# Minibinder design against a Jatrophihabitans Fur family regulator

The target is a Fur family transcriptional regulator from unclassified Jatrophihabitans, or possibly one domain of it.

Target sequence: MTPQRQRVMDAVTQLVHATPDQVAEATPDVDLTTVYRTLEVLEQIGMLAHTHLGHGAPSYRLADDDHIHVVCHHCSAVVDAPAGLADDLAARLLDERGFHLDRSHFTVFGTCADCAAGGLHG

Starting binder sequence: SEKMREIYREFGEILREALKNDIDVEEFREILEEFAEKAAEILEDEEEAERLEDIVEAAFIFHQWMMRRRRRRQ

Folding the sequences together gives this model.
Amino acid sequence: MTPQRQRVMDAVTQLVHATPDQVAEATPDVDLTTVYRTLEVLEQIGMLAHTHLGHGAPSYRLADDDHIHVVCHHCSAVVDAPAGLADDLAARLLDERGFHLDRSHFTVFGTCADCAAGGLHG
Amino acid sequence: SEKMREIYREFGEILREALKNDIDVEEFREILEEFAEKAAEILEDEEEAERLEDIVEAAFIFHQWMMRRRRRRQ
């Protein structure tokens, strides 16, 4: 086992959600190509899953994480919400539109309480 | 390729089963080596061999890491 790949795995776990660039910043001894390759292999064998939290590169997380990700547009904070939070939305989409919500690629964007309160400072 | 996709799937299954049964690091390494030898018999070129090595190494790293998290008892 290479120390470089172990550092990549540690970084992914510590970040909860990690783009390849974030993993590379946490693992300065590992070049970016190695970071991308390791994340791809771990996804291919089913240990990581990816999702898009914005317009950039995909964010990776452990595949056993069954949560919905809620992202603040202002501070980029990610809040893990229980998967059941989307149950009513998914049911209504199916009943009303025949649409099957892809929970593995479902991200909610908005403004967190701290940022909303900060906007009320004035 | 389809055979590489099958290899990815089989390594994922082996890893999941090893974690489920708390197979220790040394025993898991032996299992990985055995499976890798069998997978190598169907490889056609050096690129596939390099991919197999990447898969084996990633599976070993992930298993070791997960076993450490589980043994951090409380």

All structures and binding effects described here are computed, and none is measured.

## Binder helices 3 and 1

Trial 1 makes the edit D54->I in binder helix 3, and predicted binding goes down. The edit swaps an acid for a branched hydrocarbon. Neither this variant nor the starting design can be placed reliably on the target, so contacts cannot explain the drop.

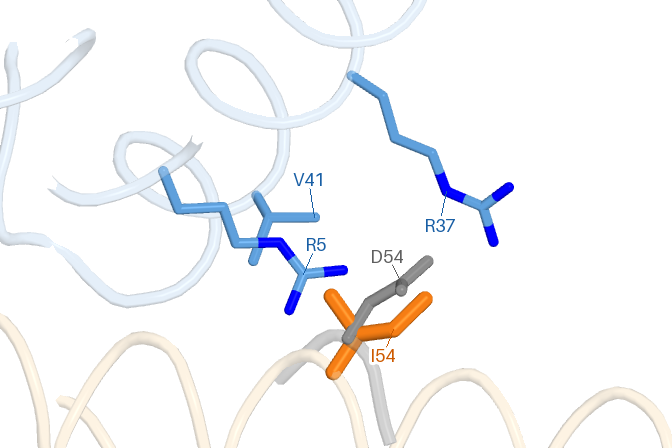
D54->I near target R5, R37 and V41, with the old side chain gray, the new one orange and target residues blue. Here and below, any dashes link polar atoms that lie close in one sampled model; the text goes by what most predictions agree on, which may be fewer bonds.

Trial 2 pairs D54->E with R69->L, both in helix 3, for a predicted loss in binding. One lengthens an acid and the other removes a positive charge. The placement is still uncertain, and the two effects cannot be separated.

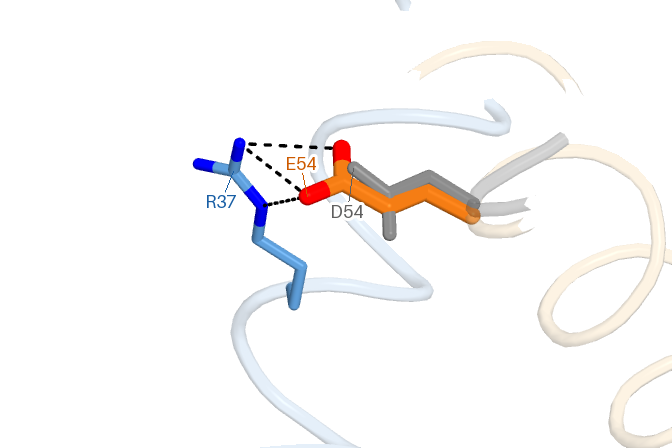
D54->E near target R37, with the old binder laid onto the new pose.

Trial 3 tries G12->T in helix 1, and the computed consequence is poorer complex formation. Threonine adds a branched side chain where there was none, but there is no dependable pose to show why that matters. The starting design remains the best design so far.

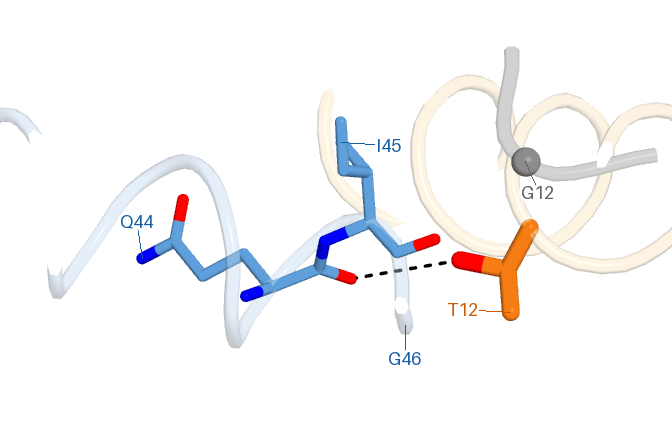
G12->T with target Q44, I45 and G46.

In trial 4, under Q64->E in helix 3, predicted affinity moves upward. The binder now takes a defined position, with E64 grazing target M1 and Q6. A carboxylate can accept a hydrogen bond from a glutamine amide, which may suit this spot, though such light contact hardly explains the gain. E64 is carried forward.

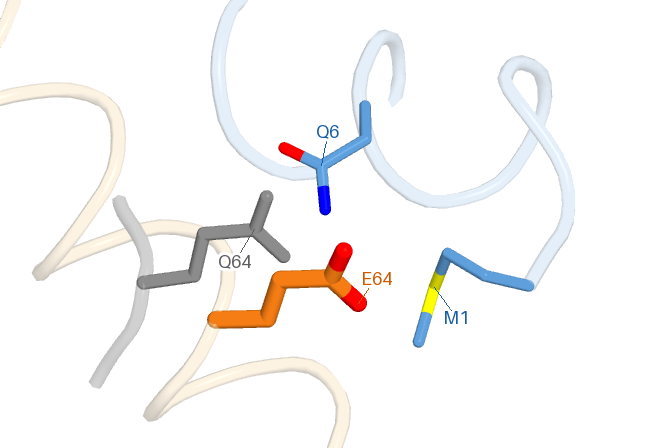
Q64->E beside target M1 and Q6.

## Helix 3 across target R5, R37 and V41

Trial 5 carries A58->I and R68->Q, and the modelled complex appears more stable than that of the best design so far. A58 rested against target V41 and L42, and isoleucine keeps both while reaching R5. Q68 gives up the arginine's faint contact with target Q6. Binder Y8 also settles against target I45, and binder I61 against target M9. Better filling of a hydrophobic patch is a plausible cause, although neither edit is tested alone. Both are kept.

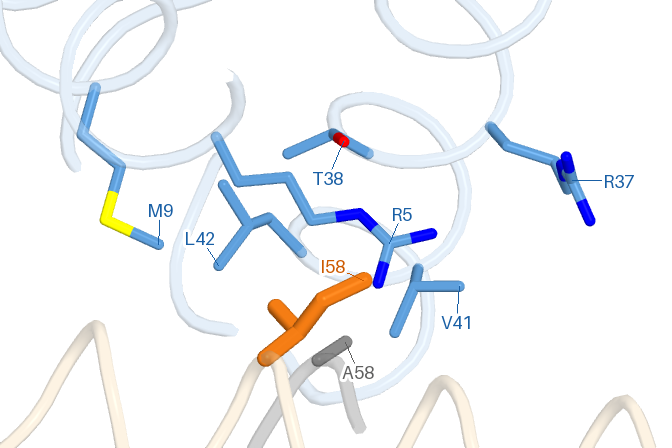
A58->I among target R5, M9, R37, T38, V41 and L42.

With R51->L in trial 6, predicted binding stays put. The arginine only brushed target E40, while the leucine lies against target R37. Trading a marginal contact for a nonpolar one seems to bring no net benefit, and R51 stays.

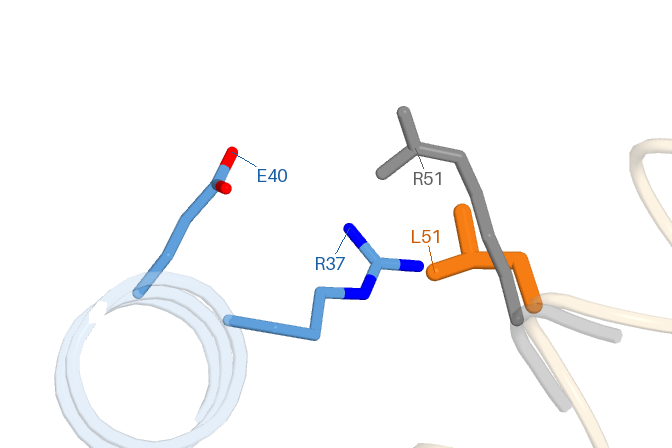
R51->L beside target R37 and E40.

Trial 7, combining E44->T and E57->D, is predicted to be binding-neutral. Binder position 44 sits in a loop and makes no lasting contact in either form. E57 forms a salt bridge with target R5, which the shorter aspartate only just reaches, and binder R51 comes close to the like-charged target R37. The unchanged outcome suggests that this bridge is not essential. Neither edit is kept.

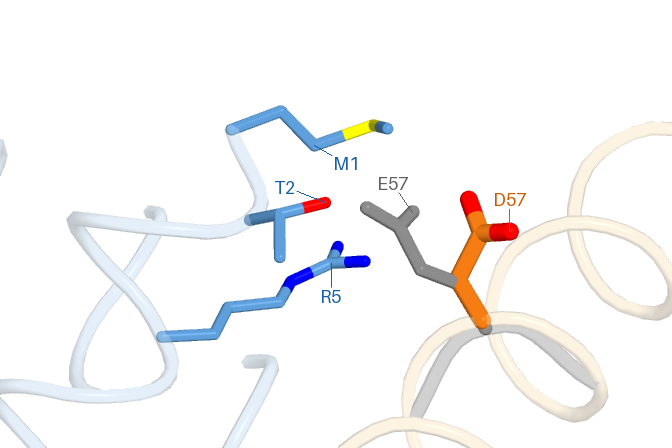
E57->D near target M1, T2 and R5.

## Position 61 and the helix 1 edge

Trial 8 introduces R16->Y and I61->W, with no clear difference to computed complex formation. In helix 1, R16 lay against target M47, which tyrosine only skims. In helix 3, I61 covered target T2, R5 and M9; tryptophan leaves T2 and adds M1 and Q6. The large ring fits, but either its wider reach adds little or the other edit offsets it. Both are set aside.

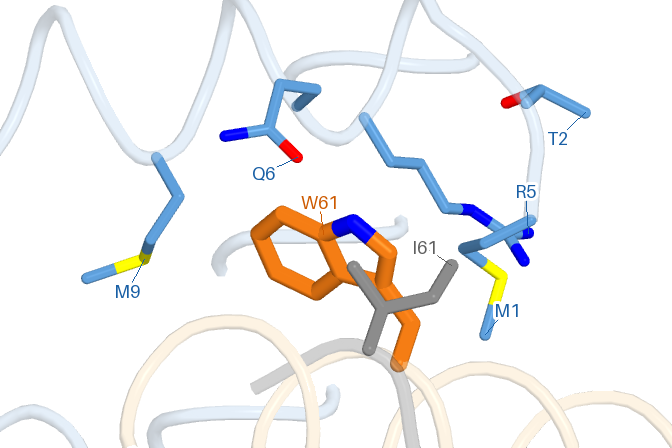
I61->W with target M1, T2, R5, Q6 and M9.

Under G12->M and I61->N in trial 9, predicted affinity does not appreciably move. G12 was at the fringe of target I45 and M47, and methionine sits against I45. N61 leaves target T2 and M9, contacts M1 and hydrogen-bonds to R5. Elsewhere, binder Y8 bonds to the backbone of target Q44, binder L15 and I55 meet target I45 and V41 respectively, and binder R16 loses target M47. These exchanges apparently balance, and neither edit is retained.

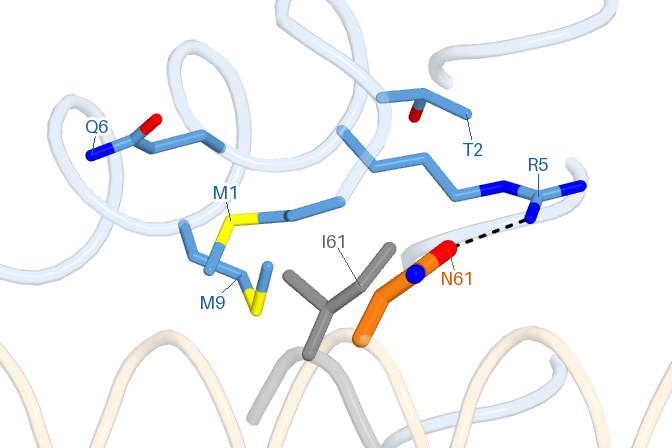
I61->N with target M1, T2, R5, Q6 and M9.

Trial 10 carries L15->F in helix 1, and the modelled complex appears less stable than that of the best design so far. Leucine nestles against M47 in a target loop, whereas the phenylalanine variant cannot be placed reliably. The rigid ring may be too bulky, either for this contact or for the binder's own helix packing. L15 stays.

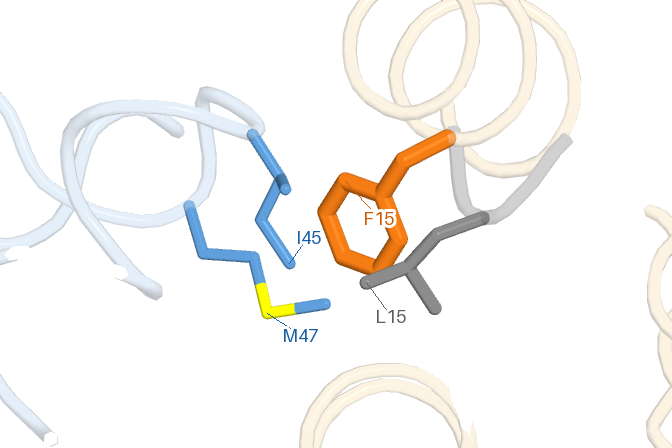
L15->F near target I45 and M47.

## Around target R37

Trial 11 makes E34->R and D54->E, and predicted binding goes up. Position 34, in helix 2, has no persistent target contact before or after. D54 formed salt bridges with target R5 and R37. The longer glutamate keeps the R37 bridge, drops the one to R5, and lays its side chain along R37 and V41, while binder R51 draws near R37.

Combining charge pairing with packing may suit this spot. However, D54->E was also part of the predicted loss in trial 2, with another partner and background, and E34->R shifts the binder's net charge, so the credit cannot be assigned. Both edits are carried forward.

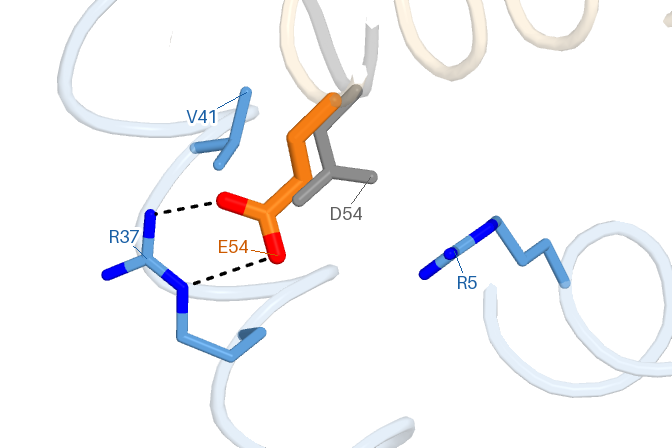
D54->E with target R5, R37 and V41.

Trial 12, R51->F with R69->M, is a predicted loss for binding. Phenylalanine removes the positive charge next to target R37 and lies against R37 and V41, while M69 loses the arginine's slight contact with target L62. Binder E54 gains a bridge to target R5 but leaves V41, which binder I55 now meets. Binder W65 reaches target D10, and binder Y8 loses its hydrogen bond to target Q44. That rearrangement may outweigh the relief of repulsion, but the cause is unresolved. Both arginines stay.

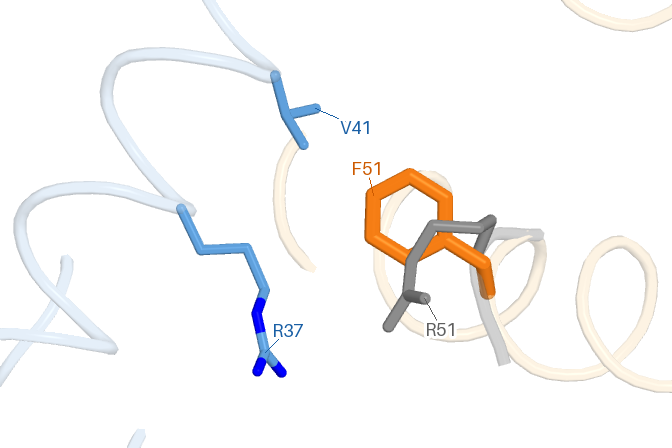
R51->F beside target R37 and V41.

## From target Q6 to the M47 loop

Trial 13 combines Y8->M and I61->L, and the computed consequence for complex formation is a loss. M8, in helix 1, still contacts target Q44 and I45 but lacks the hydroxyl that let tyrosine bond to Q44. L61 keeps target M9 and exchanges T2 and R5 for Q6. Binder E54 again trades target V41 for R5, binder I55 meets V41, and binder E57 bonds to target T2. The Y8 hydrogen bond is missing here as in trial 12, which hints at its value without proving it. Neither edit is kept.

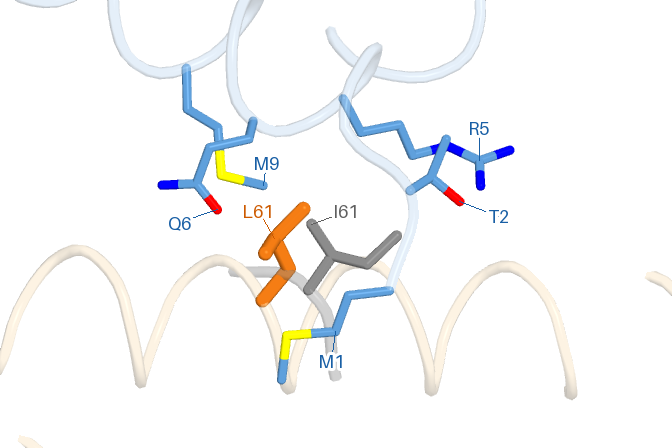
I61->L with target M1, T2, R5, Q6 and M9.

Under L15->W in trial 14, predicted affinity moves sharply downward. Leucine's contact with target M47 gives way to an uncertain placement of the whole binder. Tryptophan is larger than phenylalanine and its penalty is steeper, which supports the inference that space at position 15 is limited. Leucine is retained.

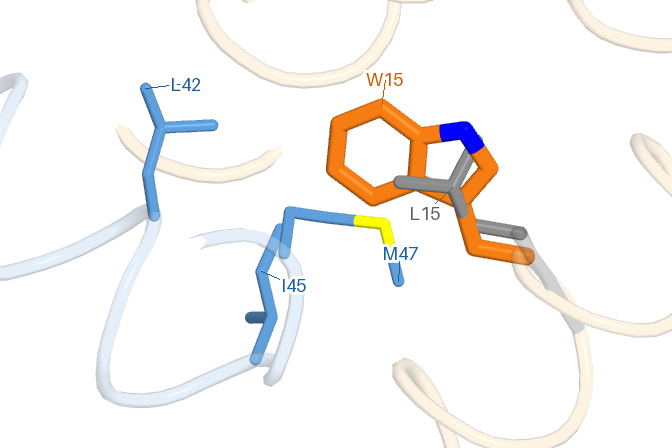
L15->W near target L42, I45 and M47, with the variant laid onto the earlier design's pose.

Trial 15 carries I58->V and F62->I, and the modelled complex appears much less stable than that of the best design so far. I58 covered target R5, V41 and L42, and F62, a helical turn away, covered target M9, L42, M47 and L62. With both made smaller, no reliable pose remains. The edits probably hollow out the hydrophobic centre of the interface, though their shares are unknown. Both are dropped.

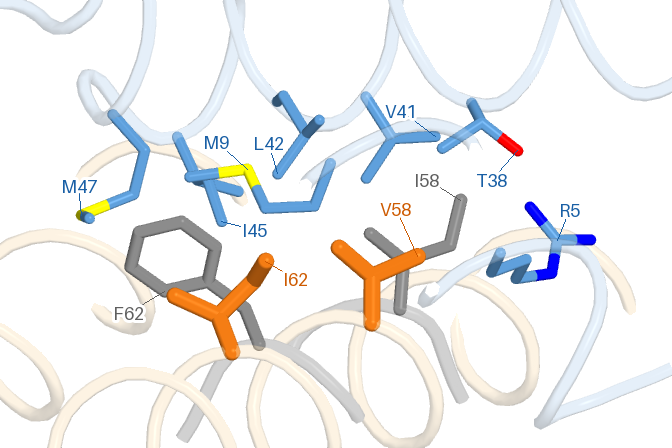
I58->V and F62->I among target R5, M9, T38, V41, L42, I45 and M47.

With I61->A alone in trial 16, predicted binding goes up by a large margin. Alanine keeps contact with target T2 and gives up R5 and M9. A hydrogen bond involving the backbone now links position 61 to target Q6, and binder W65 comes to rest against Q6 too. A small side chain may let helix 3 sit more snugly here. Tryptophan, asparagine and leucine, each tried with a second edit, make no such bond and bring no predicted gain, although their outcomes do not simply follow size. A61 is carried forward.

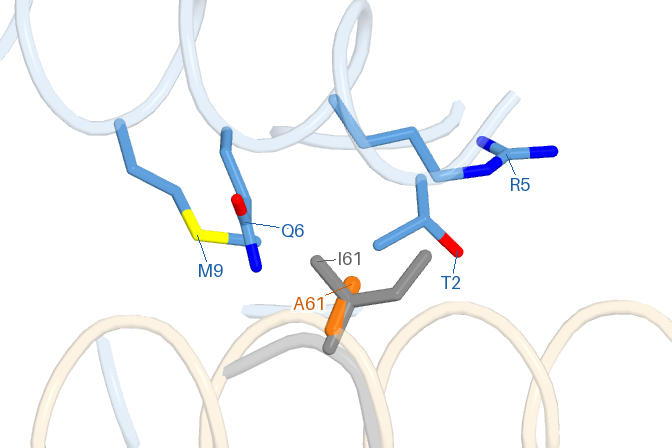
I61->A with target T2, R5, Q6 and M9.

Trial 17, A59->S in helix 3, is predicted to be binding-neutral. Both residues only graze target I45, and binder I58 picks up a contact with target T38. The added hydroxyl finds no evident partner on the target, and A59 stays.

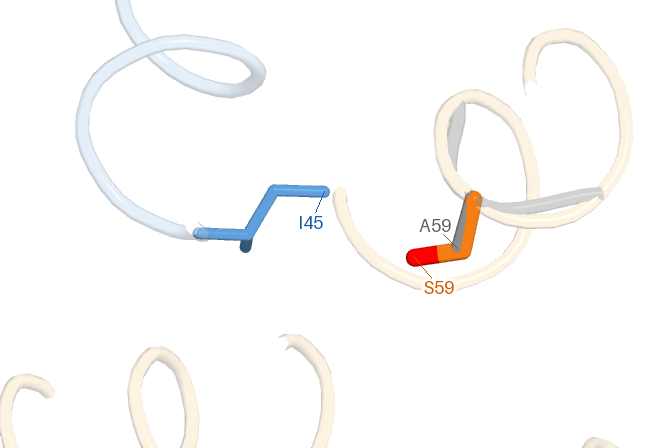
A59->S beside target I45.

## What the target asks of a binder

The best design overall comes from trial 16 and carries E34->R, D54->E, A58->I, I61->A, Q64->E and R68->Q. Its interface is modelled with confidence, and its predicted binding is far better than that of the starting design.

Final binder sequence: SEKMREIYREFGEILREALKNDIDVEEFREILERFAEKAAEILEDEEEAERLEEIVEIAFAFHEWMMQRRRRRQ

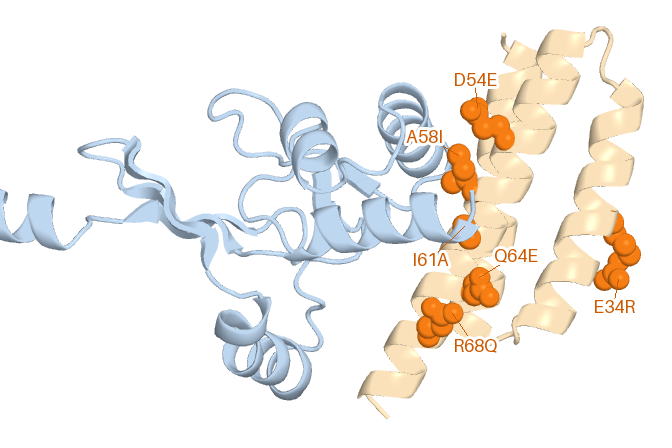
The final complex, with the target pale blue, the binder pale orange and side chains that differ from the start as orange spheres.

The predictions favor a helix with substantial hydrophobic side chains at its centre. Binder I58 and F62 together cover target M9, V41, L42, M47 and L62, and W65 extends the patch over target Q6 and T13 while hydrogen-bonding to D10. Between F62's neighbours and target T2 and Q6, alanine is preferred at binder position 61, where less bulk gives a large predicted gain.

Around this centre, the favored design places glutamates: E54 pairs with target R37, E57 with target R5, and E64 hydrogen-bonds to target Q6. Of these, only E64 is supported by a single edit, and position 57 appears to tolerate aspartate. From helix 1, Y8 covers target V41 and I45 and bonds to Q44, while L15 and R16 flank target M47.

The predictions argue against aromatic rings at binder position 15 and against shrinking positions 58 and 62 together, and they suggest caution about losing the Y8 hydrogen bond. They show no benefit from the hydrophobic replacements tried at binder R51, even though it sits beside a like charge on the target.